Q: What is the starting design, and how does it sit on its target?

A: It is an antibody Fv against the dimerisation domain-containing protein of a molybdenum cofactor oxidoreductase from Nocardioides. All structures and changes in binding here come from prediction, not measurement.

Target: MMTDAGLPQPSGCQPLDPRVAIDTAVEAREGRMCVLRGTACVHDATVAIVEVSTDGGESWHEATLTGPNEPAGPVEWEHPWVPEAPGVHTLLARATDSRGRRHDVGRDRLRVSRA

Starting design: VH: DVQLQESGPSLVKPSQTLSLTCSVTGDSITNNDWSWIRKFPGNRLEYMGYVSKGGGTEYNPSLKSRISITRDTSKNQYYLDLNSVTTEDTATYYCANGLLKYWGQGTLVTVSA VL: DIVLTQSPATLSVTPGNSVSLSCRASQSIDYGLHWYQQKSHESPRLLIKFADIRESGIPSRFSGSGSGTDFTLSINSVETEDFGMYFCQQSADDIFTFGGGTKLEIK

Numbering is sequential along each chain. Binder residues carry VH or VL, and the rest are the target's.

VL makes the contacts. In CDR-L1, VL D30 lies against target R101, while VL Y31 forms a backbone hydrogen bond with G100 and rests on R102. In CDR-L2, VL F50 covers target A48, I49, T96 and G100, VL D52 pairs with R102, and VL I53 touches I49 and E51. Framework VL K49 forms a salt bridge with target E62.

Q: What happens with VL D30->Q and VL S91->T?

A: This mutant is expected to be a stronger binder and becomes the working design. VL Q30 still lies against target R101. In CDR-L3, VL S91 only grazed target S98 and R99, whereas threonine hydrogen-bonds to the S98 backbone. VL F50 also gains contact with S98. The new bond may help, but neither mutation is tested alone.

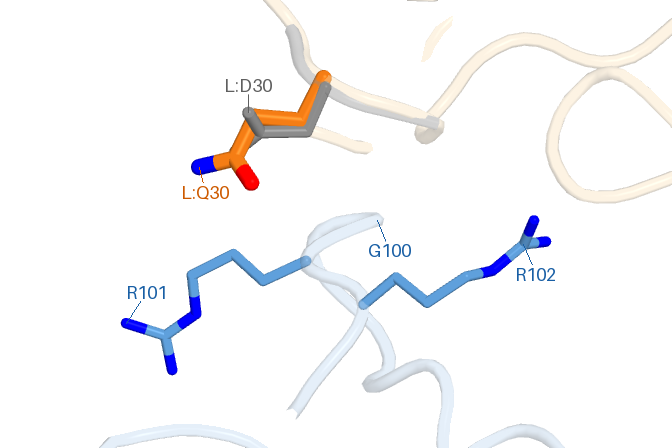
VL D30->Q near target G100, R101 and R102, with the old side chain gray, the new one orange and the target's residues blue. Throughout, dashed lines are the polar contacts of just the one model drawn; the description keeps to bonds found in a majority of the models.

Q: And VL Y31->W with VL D52->E?

A: A much weaker binder is expected, with no reliable placement on the target. Both originals touch target R102, so a larger ring or a longer acid may fit poorly there.

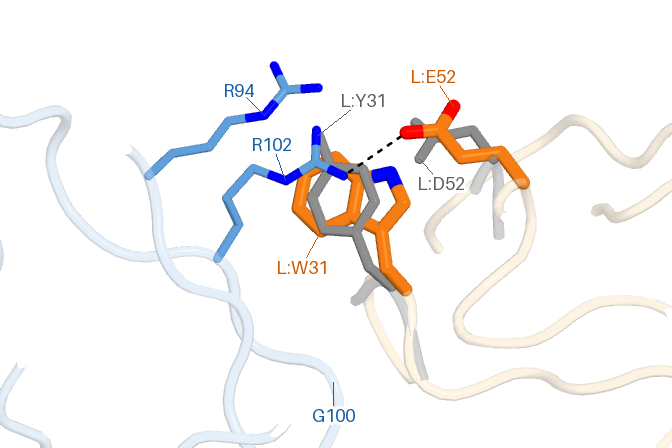
VL Y31->W and VL D52->E near target R94, G100 and R102.

Q: What about VL Y31->V with VL F50->W?

A: The mutant is expected to be a far weaker binder, and its position is uncertain. It alters both rings flanking target G100, shrinking one and enlarging the other, and either change could spoil the fit.

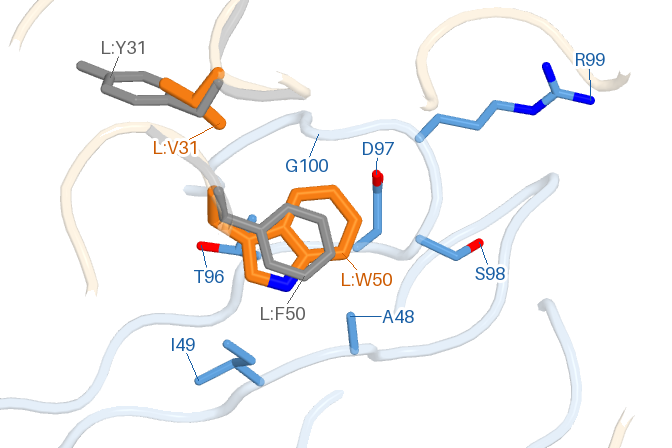
VL Y31->V and VL F50->W, overlaid on the earlier pose, near target A48, I49 and T96 through G100.

Q: How does VL F50->V fare?

A: Expect a much weaker binder, with no dependable pose. Phenylalanine spans target A48, I49, T96, S98 and G100, and valine is probably too short to cover that patch.

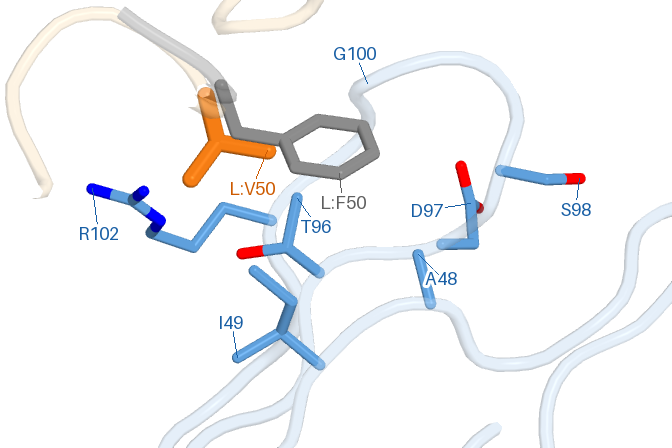
VL F50->V, overlaid on the earlier pose, near target A48, I49, T96, G100 and R102.

Q: And VL I53->L?

A: It is expected to be a far weaker binder and finds no convincing placement. Isoleucine rests on target I49 and E51, but those contacts don't explain why so similar a residue costs so much.

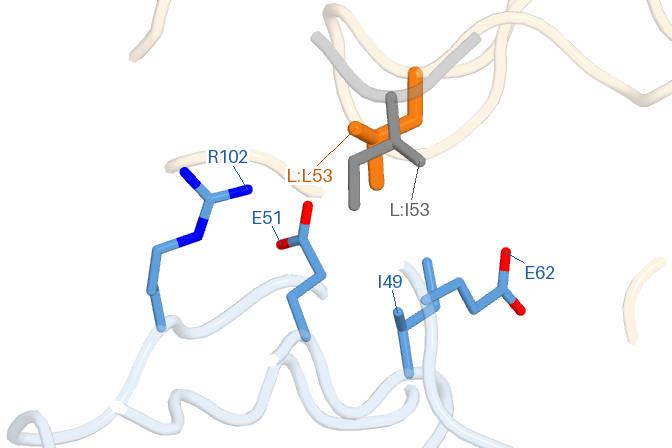
VL I53->L near target I49, E51, E62 and R102.

Q: What does VL D52->Y do?

A: It gives what should be a stronger binder and joins the working design. Aspartate formed a salt bridge with target R102. Tyrosine hydrogen-bonds to both R102 and E51 and lies against E51, while VL Q30 gains a bond to the R102 backbone.

VL K49 loses its contacts with target I49 and E62, and VL I53 leaves E51. A long ring whose hydroxyl can both donate and accept hydrogen bonds seems to outweigh those losses.

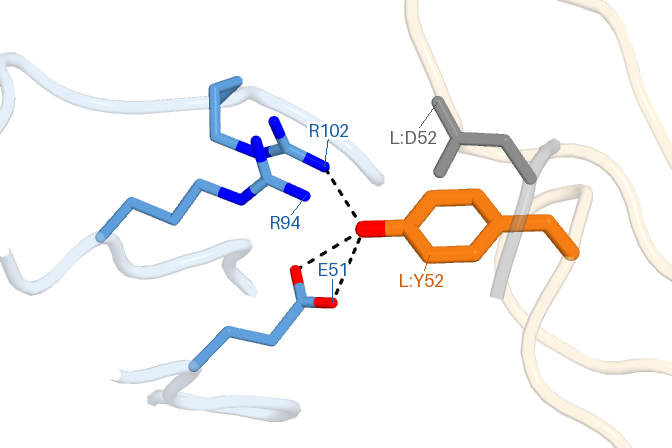
VL D52->Y near target E51, R94 and R102.

Q: What about VL Y31->Q with VL T91->F?

A: The prediction is a much weaker binder without a trustworthy pose. Glutamine removes the ring against target G100 and R102, and phenylalanine has no hydroxyl for the S98 backbone. Either could be responsible.

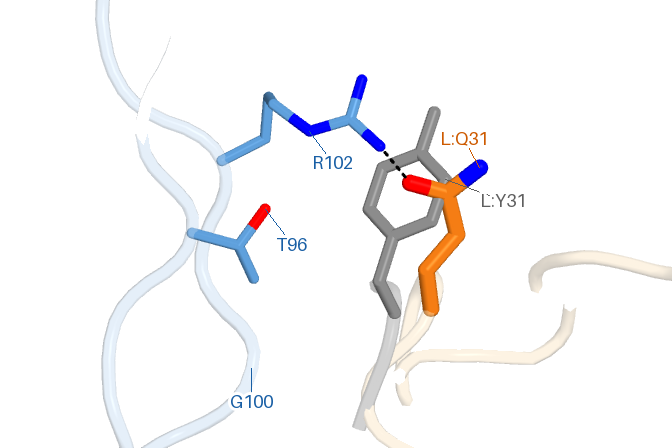
VL Y31->Q near target T96, G100 and R102.

Q: And VL I53->K with VL T91->I?

A: This mutant is expected to be a weaker binder. VL K53 keeps contact with target I49 and adds a salt bridge to E62. However, VL I91 trades the hydrogen bond to S98 for contact with R99, and VL F50 loses T96. The new charge pair apparently cannot compensate.

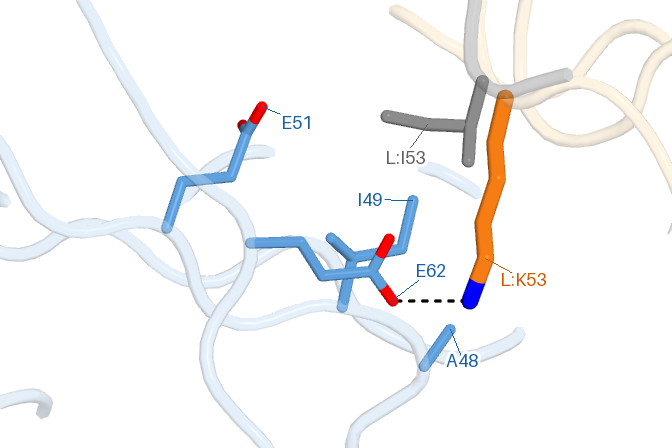
VL I53->K near target A48, I49, E51 and E62.

Q: What comes of VL Y31->F?

A: It is expected to bind about as well, and the working design keeps tyrosine. The backbone bond to target G100 and the contact with R102 both persist, suggesting that the hydroxyl is dispensable.

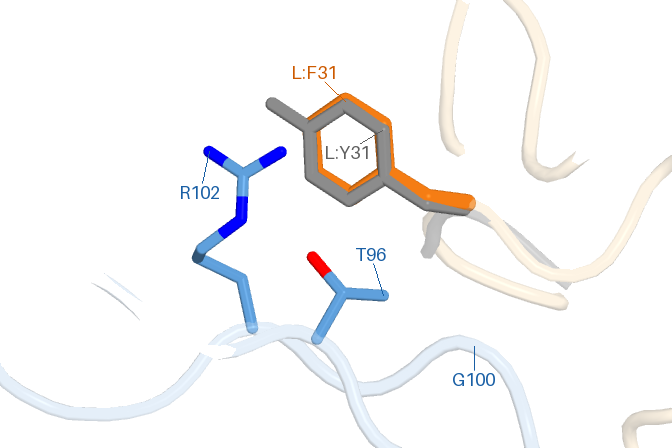
VL Y31->F near target T96, G100 and R102.

Q: How about VH L99->P with VL A92->Y?

A: A stronger binder is expected, and both mutations enter the working design. VL A92 already bonded to target R99 through its backbone. Tyrosine keeps that bond, adds a backbone-to-backbone one and lays its ring against R101. VL T91 now bonds to the R99 backbone.

VH position 99, in CDR-H3, makes no lasting target contact before or after. The tyrosine is thus the likelier cause, though an indirect effect of proline remains possible.

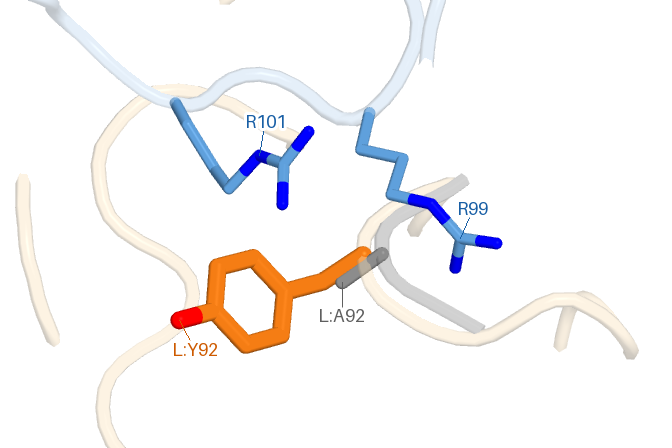
VL A92->Y near target R99 and R101.

Q: And VL Y31->F with VL Y92->R?

A: Together they are expected to make a weaker binder. VL F31 keeps the tyrosine's contacts, but VL R92 loses target R101 and the backbone-to-backbone bond with R99. VL T91 also loses its bond to R99. Since VL Y31->F was neutral earlier, suspicion falls on the positive charge placed beside two target arginines.

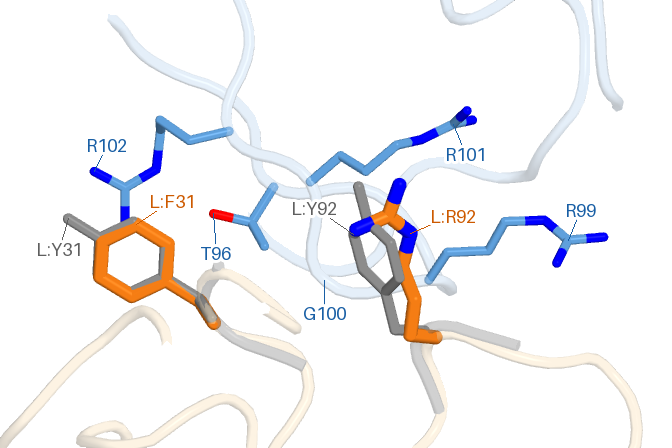
VL Y31->F and VL Y92->R near target T96 and R99 through R102.

Q: What happens with VL G32->L and VL D93->G?

A: The mutant is expected to be a far weaker binder, with no settled pose. VL G32 skims target R99 and G100, where leucine may lack room. VL D93 only brushes R99, though glycine there could loosen CDR-L3.

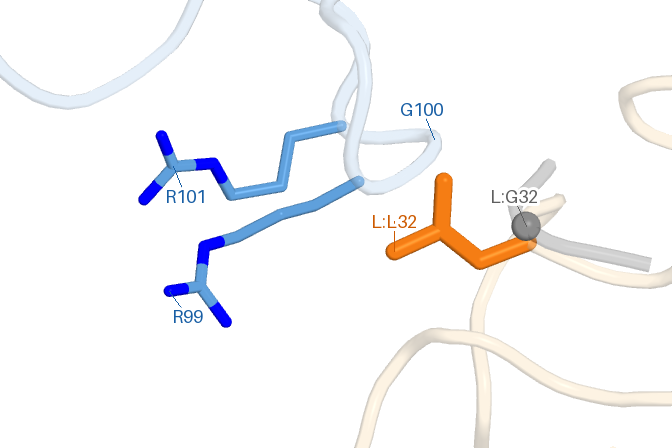
VL G32->L, overlaid on the earlier pose, near target R99, G100 and R101.

Q: What about VL Y31->T with VL G32->W?

A: A much weaker binder is predicted, and it cannot be placed reliably. Threonine removes the ring on target R102, while tryptophan may crowd R99 and G100. Their effects cannot be separated.

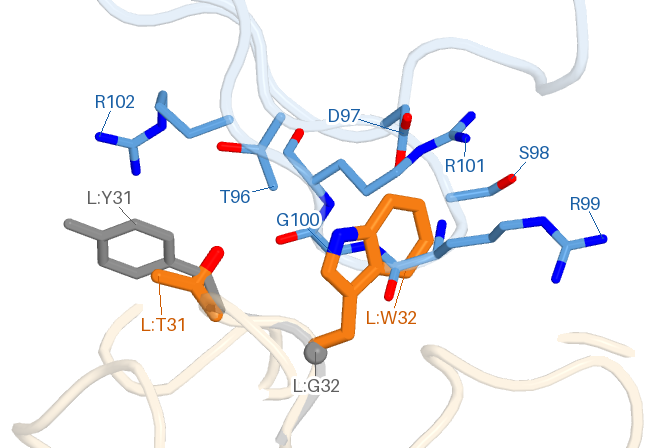
VL Y31->T and VL G32->W, overlaid on the earlier pose, near target T96 through R102.

Q: And VL Y92->D with VL D94->Y?

A: This one is expected to be a weaker binder. VL D92 gains a salt bridge with target R101 but gives up the ring contact and the backbone-to-backbone bond with R99. VL Y94 touches R99 where aspartate formed a salt bridge. The two arginines seem better served by the previous arrangement of ring and acid.

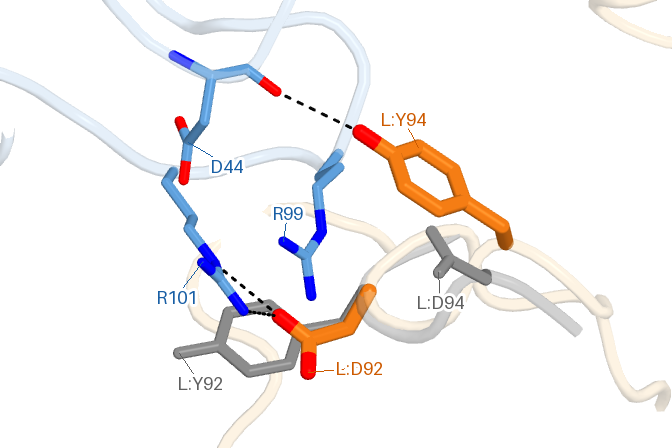
VL Y92->D and VL D94->Y near target D44, R99 and R101.

Q: How do VL I29->M and VL Y52->N fare?

A: They should give a weaker binder. In the working design VL Y52 hydrogen-bonds to target E51, R94 and R102, whereas asparagine scarcely reaches R102. VL position 29 stays at the fringe either way. VL K49 regains target I49 and E62, but the lost tyrosine bonds probably matter more.

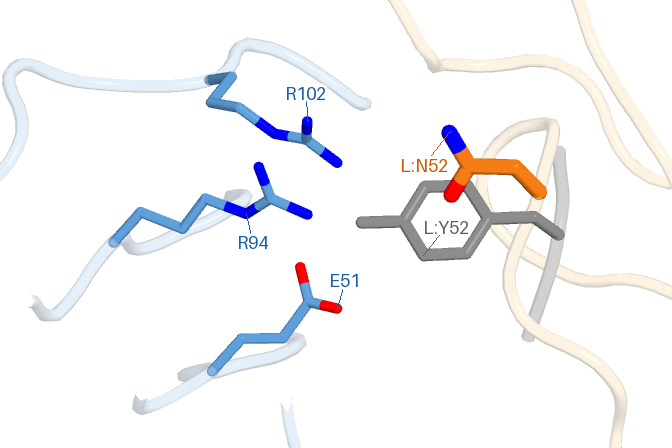
VL Y52->N near target E51, R94 and R102.

Q: What about VL T91->P with VL Y92->T?

A: Expect a weaker binder. VL P91 lacks threonine's hydroxyl and loses the bond to the target R99 backbone. VL T92 makes its own bond to that backbone but leaves R101 uncovered. Both losses may contribute.

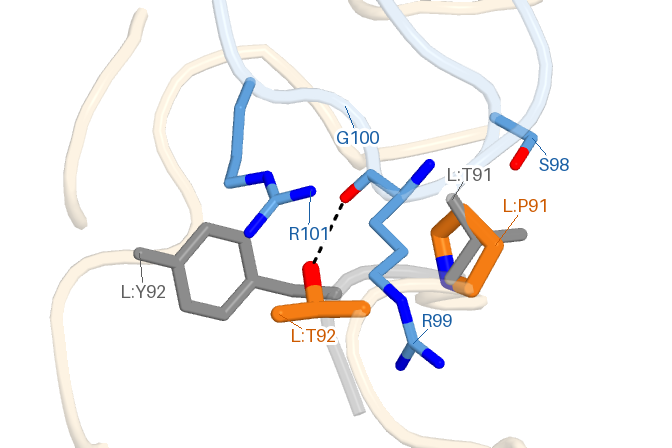
VL T91->P and VL Y92->T near target S98 through R101.

Q: And VL T91->Y with VL Y92->W?

A: The mutant is expected to be a much weaker binder. VL Y91 hardly meets target S98 and R99, losing threonine's hydrogen bond. VL W92 rests on R99 and R101 but loses the backbone-to-backbone bond. The added bulk may keep the two loops from fitting closely.

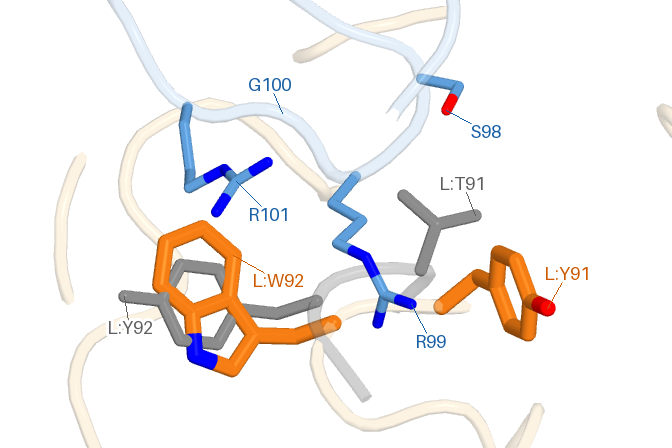
VL T91->Y and VL Y92->W near target S98 through R101.

Q: Which design is best overall?

A: The one carrying VL D30->Q, VL D52->Y, VL S91->T, VL A92->Y and VH L99->P. It is expected to be a much stronger binder than the start. Its interface is modelled with confidence and includes a salt bridge from VH K53 to target E70.

Final design: VH: DVQLQESGPSLVKPSQTLSLTCSVTGDSITNNDWSWIRKFPGNRLEYMGYVSKGGGTEYNPSLKSRISITRDTSKNQYYLDLNSVTTEDTATYYCANGPLKYWGQGTLVTVSA VL: DIVLTQSPATLSVTPGNSVSLSCRASQSIQYGLHWYQQKSHESPRLLIKFAYIRESGIPSRFSGSGSGTDFTLSINSVETEDFGMYFCQQTYDDIFTFGGGTKLEIK

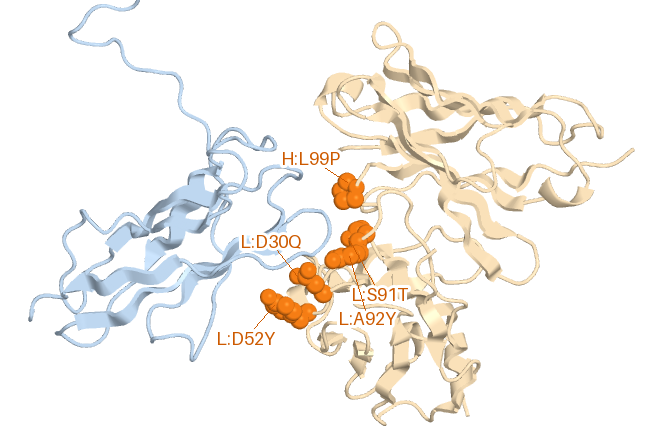
The final complex, with the target pale blue, the binder pale orange and side chains that differ from the start as orange spheres.

Q: What does this target want from a binder?

A: The predictions favor a binder that grips the backbone of the target's S98 to R102 loop and lays rings against its arginines. That means tyrosine or phenylalanine at VL 31, tyrosine at VL 92 and a small hydrogen-bonding threonine at VL 91, supported by VL Q30 beside target R101 and VL D94 paired with R99. On the neighboring strands, they favor VL F50 over target A48, I49 and T96, VL I53 against I49, and VL Y52 linking E51, R94 and R102.

They disfavor shrinking VL F50 or putting leucine at VL 53. Judging from paired mutations only, they also disfavor bulk at VL 32 or VL 91, loss of the ring at VL 31, and a charge at VL 92. An added salt bridge does not appear to repay lost packing and backbone hydrogen bonds.